Client: The target is bacterial ribose 5-phosphate isomerase B: MIALGSDHAGYEYKELLKKHLDALGKPYQDFGTASPDSVDYPDVGHTVSKSVASGKCLRGILICGTGIGMSIVANKHSGIRAAVCESTASAKLSREHNDANILCLGARITPWETAKEIVDTFLTTPFSGGERHMNRIQKIHSLTGL

The starting minibinder is: SLSLAEQYELYRLDLLERALRPERVLARRAARELREGIEAGKYSLKEAMREVKEVYAKYEPLAL

Predicted complex (target, then binder):
Amino acid sequence: MIALGSDHAGYEYKELLKKHLDALGKPYQDFGTASPDSVDYPDVGHTVSKSVASGKCLRGILICGTGIGMSIVANKHSGIRAAVCESTASAKLSREHNDANILCLGARITPWETAKEIVDTFLTTPFSGGERHMNRIQKIHSLTGL
Amino acid sequence: SLSLAEQYELYRLDLLERALRPERVLARRAARELREGIEAGKYSLKEAMREVKEVYAKYEPLAL
């Protein structure tokens, strides 16, 4: 299950992403926002992050104006590794090296066609399983208590 | 005591088991039994890493 969330700035991208995932036959849960009306991004960011942290959804995608605010919210949650990606290269490396479990996108930064490719890369790239990467990821969590 | 990499592999297997729907009985059992075997010291680190990679390749797509 893939968790989706956005504020108002990411609303249209989230709706386009839902159509894209539908065409791919990939199940998702939409945590809002439900309209283009202004909302506070931490509310949706928190709800998506809890769903991924619990294992209810294995991956999350959070969209706001830049993606940065959503990444800050998500990374306050235990077990979350959120990455802001502006390219397929950063999406691939976030998966291979960092076992990132939440992708953050900026709807005002990244064109839709690029954002779609970033999502496809994030959802299809496995974690490498390299020992040095696991050691570093475990330190992120152990040093922060998150 | 477990290495940092072994601790992360145990966490990944626990997460995969929780992320698989309850009706995925064989996939959930495979993840649980491998985690228990690593905890019991049945594997070298290299063996554990190989086995977890195979379990994830096979069953992670079912949890997405």
């Amino acid at each position: 299950m893939i968790a989706l969330g956005s504020d108002h700035a990411g609303y249209e991208y989230k709706e386009l992403l839902k159509k894209h995932l539908d065409a791919l036959g990939k199940p998702y849960q939409d945590f809002g926002t439900a309209s283009p009306d202004s909302v506070d991004y931490p509310d949706v960011g928190h709800t998506v992050s809890k769903s991924v942290a619990s294992g209810k959804c294995l991956r999350g995608i959070l969209i706001c104006g830049t993606g940065i605010g959503m990444s800050i919210v998500a990374n306050k949650h235990s077990g979350i590794r959120a990455a802001v990606c502006e390219s397929t290269a950063s999406a691939k490396l976030s998966r291979e090296h960092n076992d990132a479990n939440i992708l953050c996108l900026g709807a005002r930064i990244t064109p839709w066609e690029t954002a779609k490719e970033i999502v496809d890369t994030f959802l299809t790239t496995p974690f490498s399983g390299g020992e040095r990467h696991m050691n570093r990821i475990q330190k992120i969590h152990s040093l922060t208590g998150l | 005591s477990l290495s940092l990499a072994e601790q992360y592999e145990l966490y990944r297997l626990d997460l995969l088991e929780r992320a698989l729907r309850p009706e995925r009985v064989l996939a959930r059992r495979a993840a649980r039994e491998l985690r228990e075997g690593i905890e019991a010291g049945k594997y070298s680190l290299k063996e554990a890493m190989r086995e977890v990679k195979e379990v994830y390749a096979k069953y992670e797509p079912l949890a997405l």

Consultant: Every structure and binding change here is a computational prediction, not an experimental observation.

Client: How does L4F/A63D affect the binder's affinity?

Consultant: Predicted affinity falls sharply. In the starting binder, Leu4 in helix 1 rests against target Asn135, Gln138 and Lys139, while Ala63 in helix 3 shares a backbone hydrogen bond with target Met1. The variant cannot be placed reliably on the target. Either the bulkier ring or the new charge could be responsible, and neither is kept.

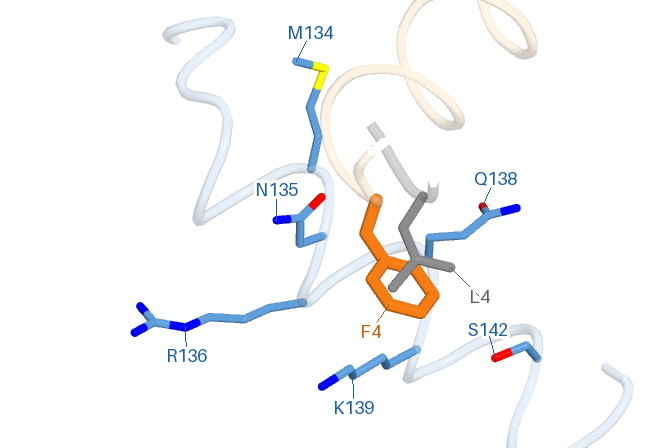
L4F, overlaid on the earlier pose near target Asn135, Gln138 and Lys139, with the old side chain gray, the new one orange and target residues blue. Throughout, dashed lines are the polar contacts of just the one model drawn; the text counts only contacts that most of the models share.

Client: Is R21P likely to harm binding?

Consultant: No, it is predicted to help, and this variant becomes the current lead. Neither residue makes a lasting target contact from this binder loop, so contacts do not explain the gain. Proline may stiffen the turn after helix 1.

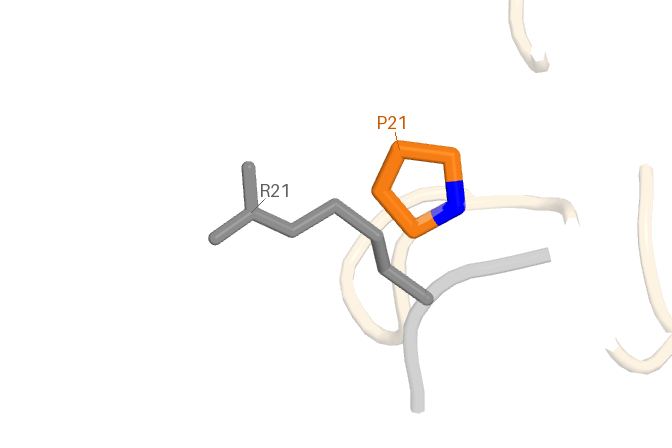
R21P, with no target residue close enough to draw.

Client: Up, down or flat: where does P22A/L64I take binding?

Consultant: Far down in the prediction, so both are dropped. The binder's loop residue Pro22 has no stable target contact, while its terminal Leu64 lies against target Leu58 and Arg59. The variant has no dependable bound structure. A looser loop is one possible cause, but this pair alone cannot separate the substitutions.

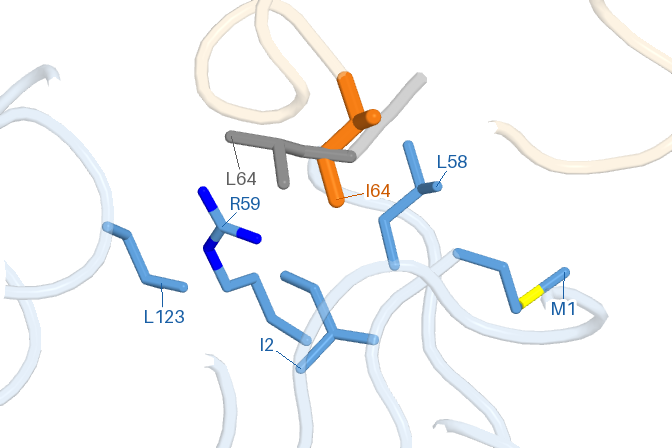
L64I near target Met1, Ile2, Leu58 and Arg59.

Client: Is L15I a favourable change?

Consultant: No, it is predicted to be strongly unfavourable, and the current lead stands. Binder Leu15, in helix 1, only grazes target Gly55, yet with isoleucine no convincing binding arrangement emerges. So light a contact does not explain so large a loss.

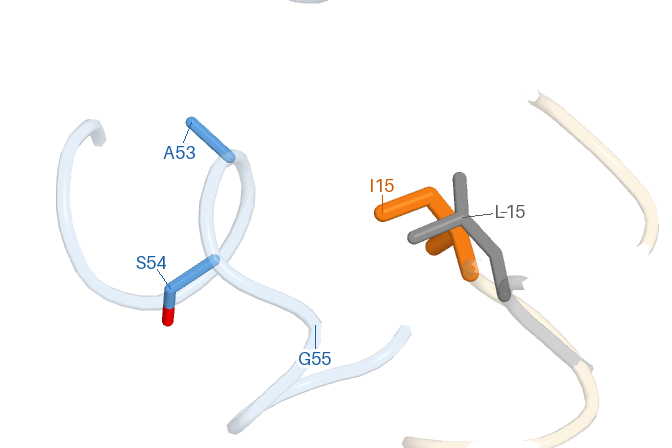
L15I beside target Ala53, Ser54 and Gly55.

Client: How does E51R compare with the current lead?

Consultant: It outperforms it in predicted affinity and is carried forward with R21P. This helix 3 position has no persistent target contact before or after. The charge reversal might improve overall electrostatics, but the contacts offer no explanation.

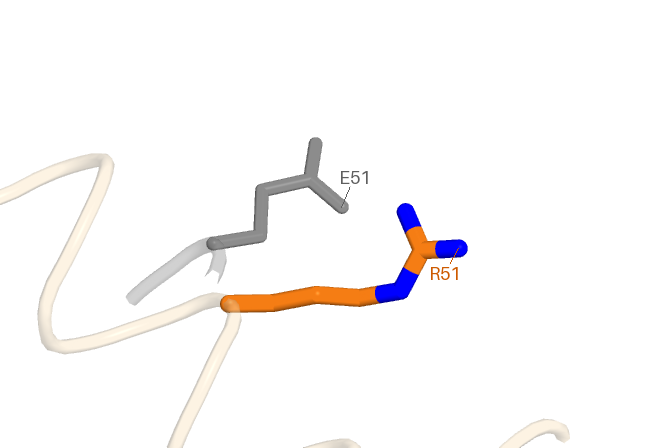
E51R, with no target residue within drawing range.

Client: Would Y8M disrupt binding?

Consultant: Yes, modelled binding is severely disrupted, so the binder keeps Tyr8. From helix 1, it hydrogen-bonds to target Arg81 and Asp99 and nestles against Asp99, Met134 and Ile137. The methionine variant finds no reliable placement, plausibly because it lacks both the ring and the hydroxyl that suit this partly polar site.

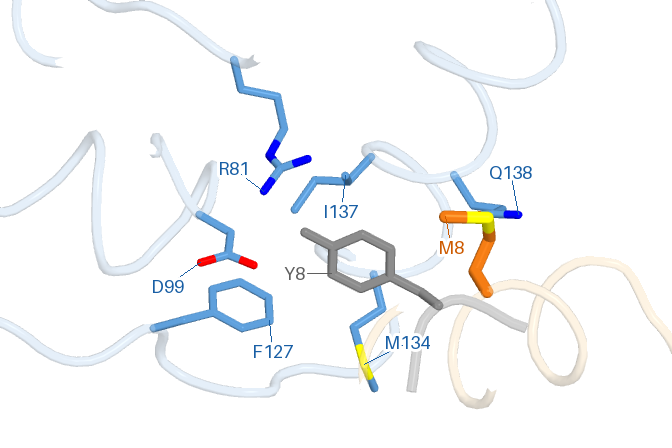
Y8M, overlaid on the earlier pose among target Arg81, Asp99, Met134 and Ile137.

Client: What is the effect of L4P on affinity?

Consultant: Computed affinity decreases greatly, and the binder retains Leu4. Proline still meets target Asn135 and Gln138 but misses Lys139. Binder Tyr8 gains packing against target Arg81, but binder Leu15 and Met49 lose target Leu58 and Met134, respectively. Proline's shorter reach and constrained backbone may shift how helix 1 sits.

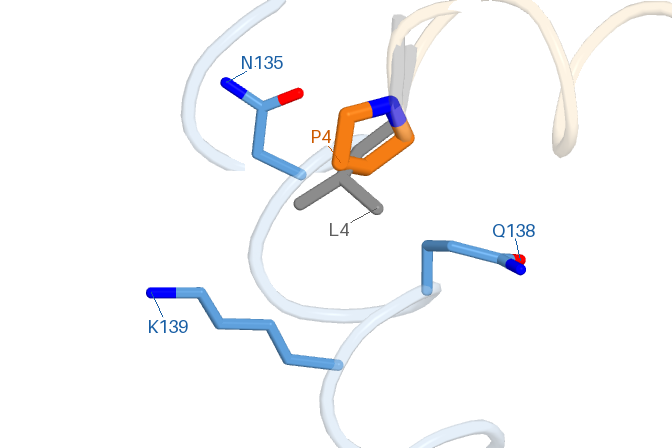
L4P beside target Asn135, Gln138 and Lys139.

Client: Is Q7N likely to be harmful?

Consultant: No, it is predicted to be neutral, and it is not adopted. Binder Gln7 in helix 1 hydrogen-bonds to target Gln138, which the shorter asparagine hardly reaches. Binder Tyr8 picks up contact with Gln138, so the bond may be dispensable or compensated.

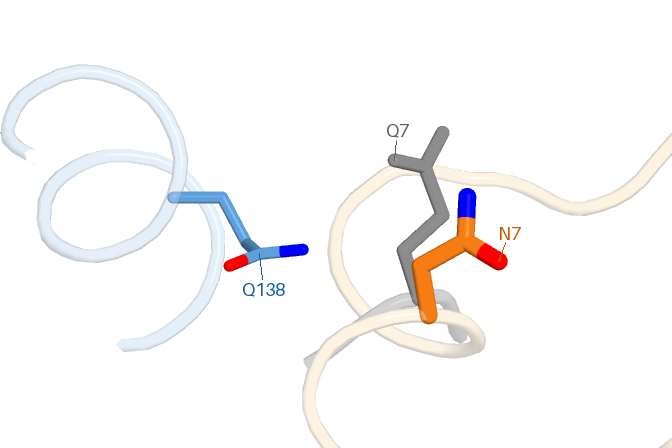
Q7N next to target Gln138.

Client: Does binding go up, go down or stay flat with L26R?

Consultant: Flat, as modelled, leaving the current lead unchanged. Neither side chain engages the target steadily from helix 2, which may be why adding a charge matters little.

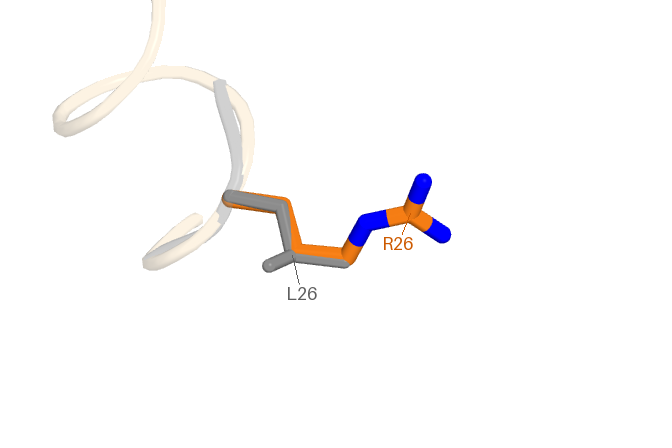
L26R, with no target residue near enough to show.

Client: Is L64I favourable by itself?

Consultant: It is predicted to be neither favourable nor harmful, and is not kept. The binder's last residue stays against target Arg59 and trades Leu58 for Ile2, one hydrophobic partner for another, while binder Tyr8 gains contact with target Gln138. This points to P22A, or the pairing, in the earlier loss, although the binder has since acquired E51R.

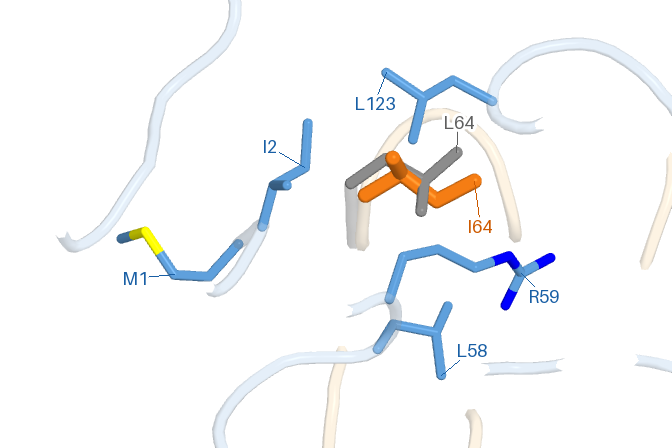
L64I with target Ile2, Leu58 and Arg59.

Client: How does E9M measure up against the current lead?

Consultant: It comes out ahead in predicted affinity and joins the retained substitutions. Both side chains lean on target Met134 from helix 1, but methionine probably suits that nonpolar neighbour better than charged glutamate does. Binder Met49 also gains contact with target Gly130.

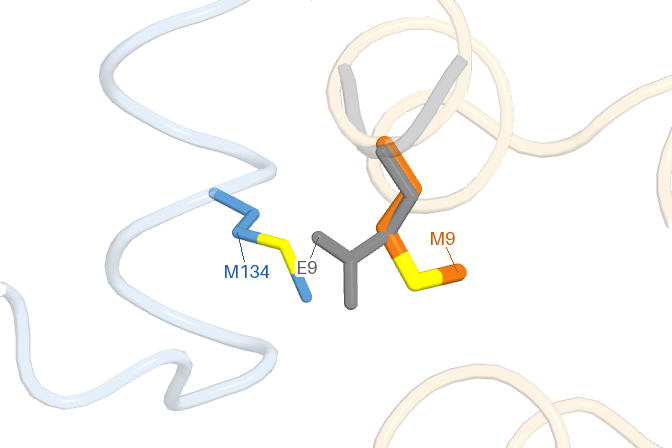
E9M beside target Met134.

Client: Would L64I disrupt binding with E9M in place?

Consultant: No, predicted binding looks undisturbed. Isoleucine preserves leucine's contacts with target Leu58 and Arg59, adding packing against Ile2 and a backbone hydrogen bond to Met1. These extras bring no clear benefit, so the binder keeps Leu64.

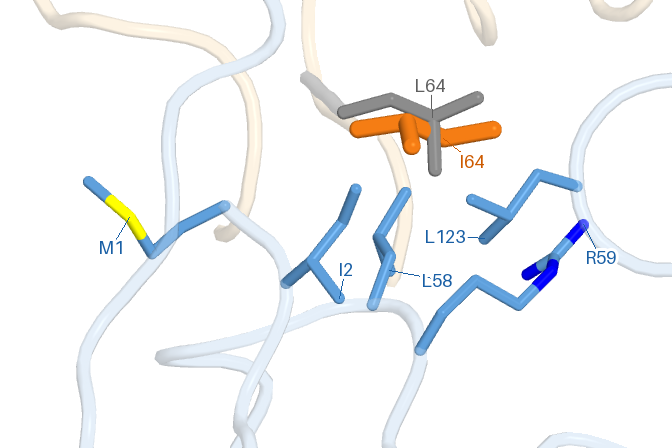
L64I among target Met1, Ile2, Leu58 and Arg59.

Client: What does L15I/L45K do to affinity?

Consultant: Predicted affinity increases, making this the current lead. In helix 3, binder Leu45 rests against target Glu131, and lysine keeps that contact while adding a salt bridge. Binder position 15 goes from packing against target Leu58 to merely brushing Ala53, Gly55 and Leu58. Binder Tyr11 gains a hydrogen bond to the backbone of target Gly79, while binder Met49 loses target Gly130. Since L15I alone fares badly in an earlier design, the salt bridge is the likelier source of the gain, but no variant isolates L45K.

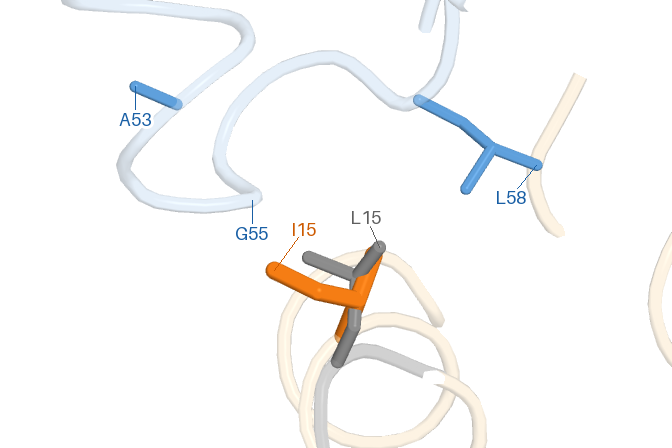
L15I near target Ala53, Gly55 and Leu58.

Client: Is Y8W/A19T likely to hurt binding?

Consultant: Yes, the predicted harm is large, and neither is retained. Tryptophan lies against target Arg81, Met134, Ile137, Gln138 and His141 but lacks tyrosine's hydrogen bonds to Arg81 and Asp99. Binder Tyr11 also loses its bond to target Gly79. At binder position 19 in helix 1, threonine, like alanine, contacts target Leu58 and bonds to the Gly55 backbone. The lost hydrogen bonds are a plausible cause, consistent with Y8M, though A19T may contribute.

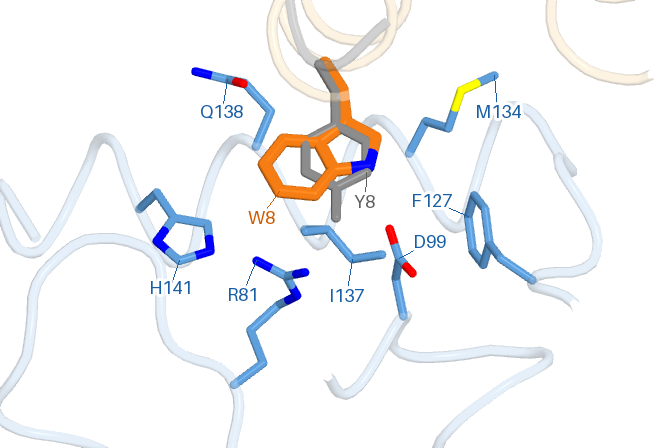
Y8W among target Arg81, Asp99, Met134, Ile137 and His141.

Client: Up, down or flat for R18A?

Consultant: Flat in the prediction, so the current lead stays. Binder Arg18 in helix 1 sits against target Gly55, whereas alanine only skims Ser54 and Gly55. The long, charged side chain apparently adds little there.

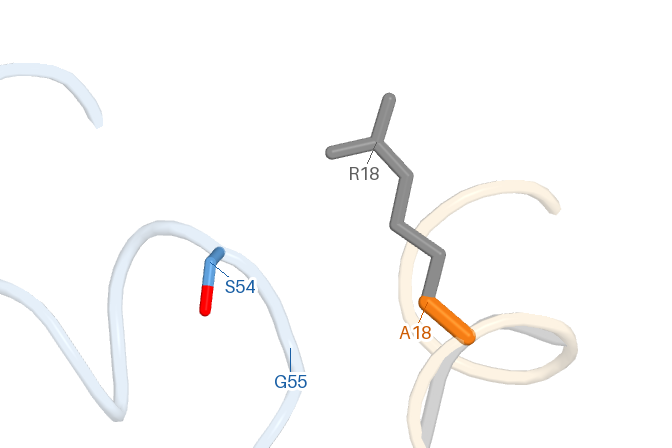
R18A beside target Ser54 and Gly55.

Client: Would you call A63Y favourable?

Consultant: No, it is computed to be highly unfavourable and is set aside. The backbone hydrogen bond to target Met1 survives, but binder Glu60 loses its packing against target Leu58. Tyrosine gains no contact, and its bulk may unsettle the end of helix 3.

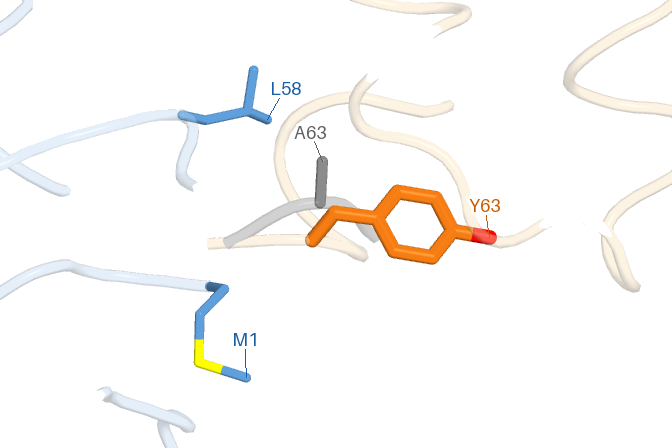
A63Y near target Met1 and Leu58.

Client: Which design ranks best overall?

Consultant: The one carrying E9M/L15I/R21P/L45K/E51R, predicted to bind far better than the start, with a confidently modelled interface: SLSLAEQYMLYRLDILERALPPERVLARRAARELREGIEAGKYSKKEAMRRVKEVYAKYEPLAL

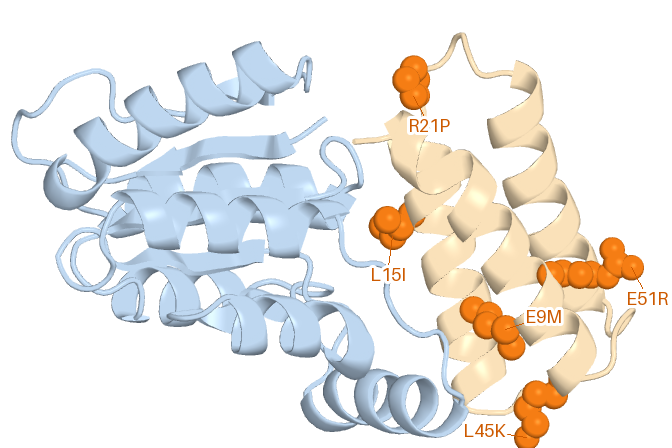
The final complex, with the target pale blue, the binder pale orange and side chains that differ from the start as orange spheres.

Client: What does this target want from a binder?

Consultant: The predictions favour an interface built on helix 1. Binder Tyr8 offers a ring to target Met134 and Ile137 and hydrogen bonds to Arg81 and Asp99. Binder Leu4 spans target Asn135, Gln138 and Lys139, and nonpolar Met9 on the binder covers target Met134. Binder Tyr11 bonds to target Gly79 and Arg81, and binder Arg12 pairs with target Asp99, though neither is varied here.

On helix 3, the best model has complementary charges: binder Lys45 with target Glu131, and the unvaried binder Glu60 with target Arg59 and Arg95. Outside the direct contacts, the predictions favour binder Pro21 and Arg51, and probably keeping Pro22. Q7N, R18A, L26R and L64I are tolerated without benefit.

They argue against proline at binder position 4, giving up the hydrogen bonds at 8, or introducing L15I alone, and they favour small alanine over bulky tyrosine at 63.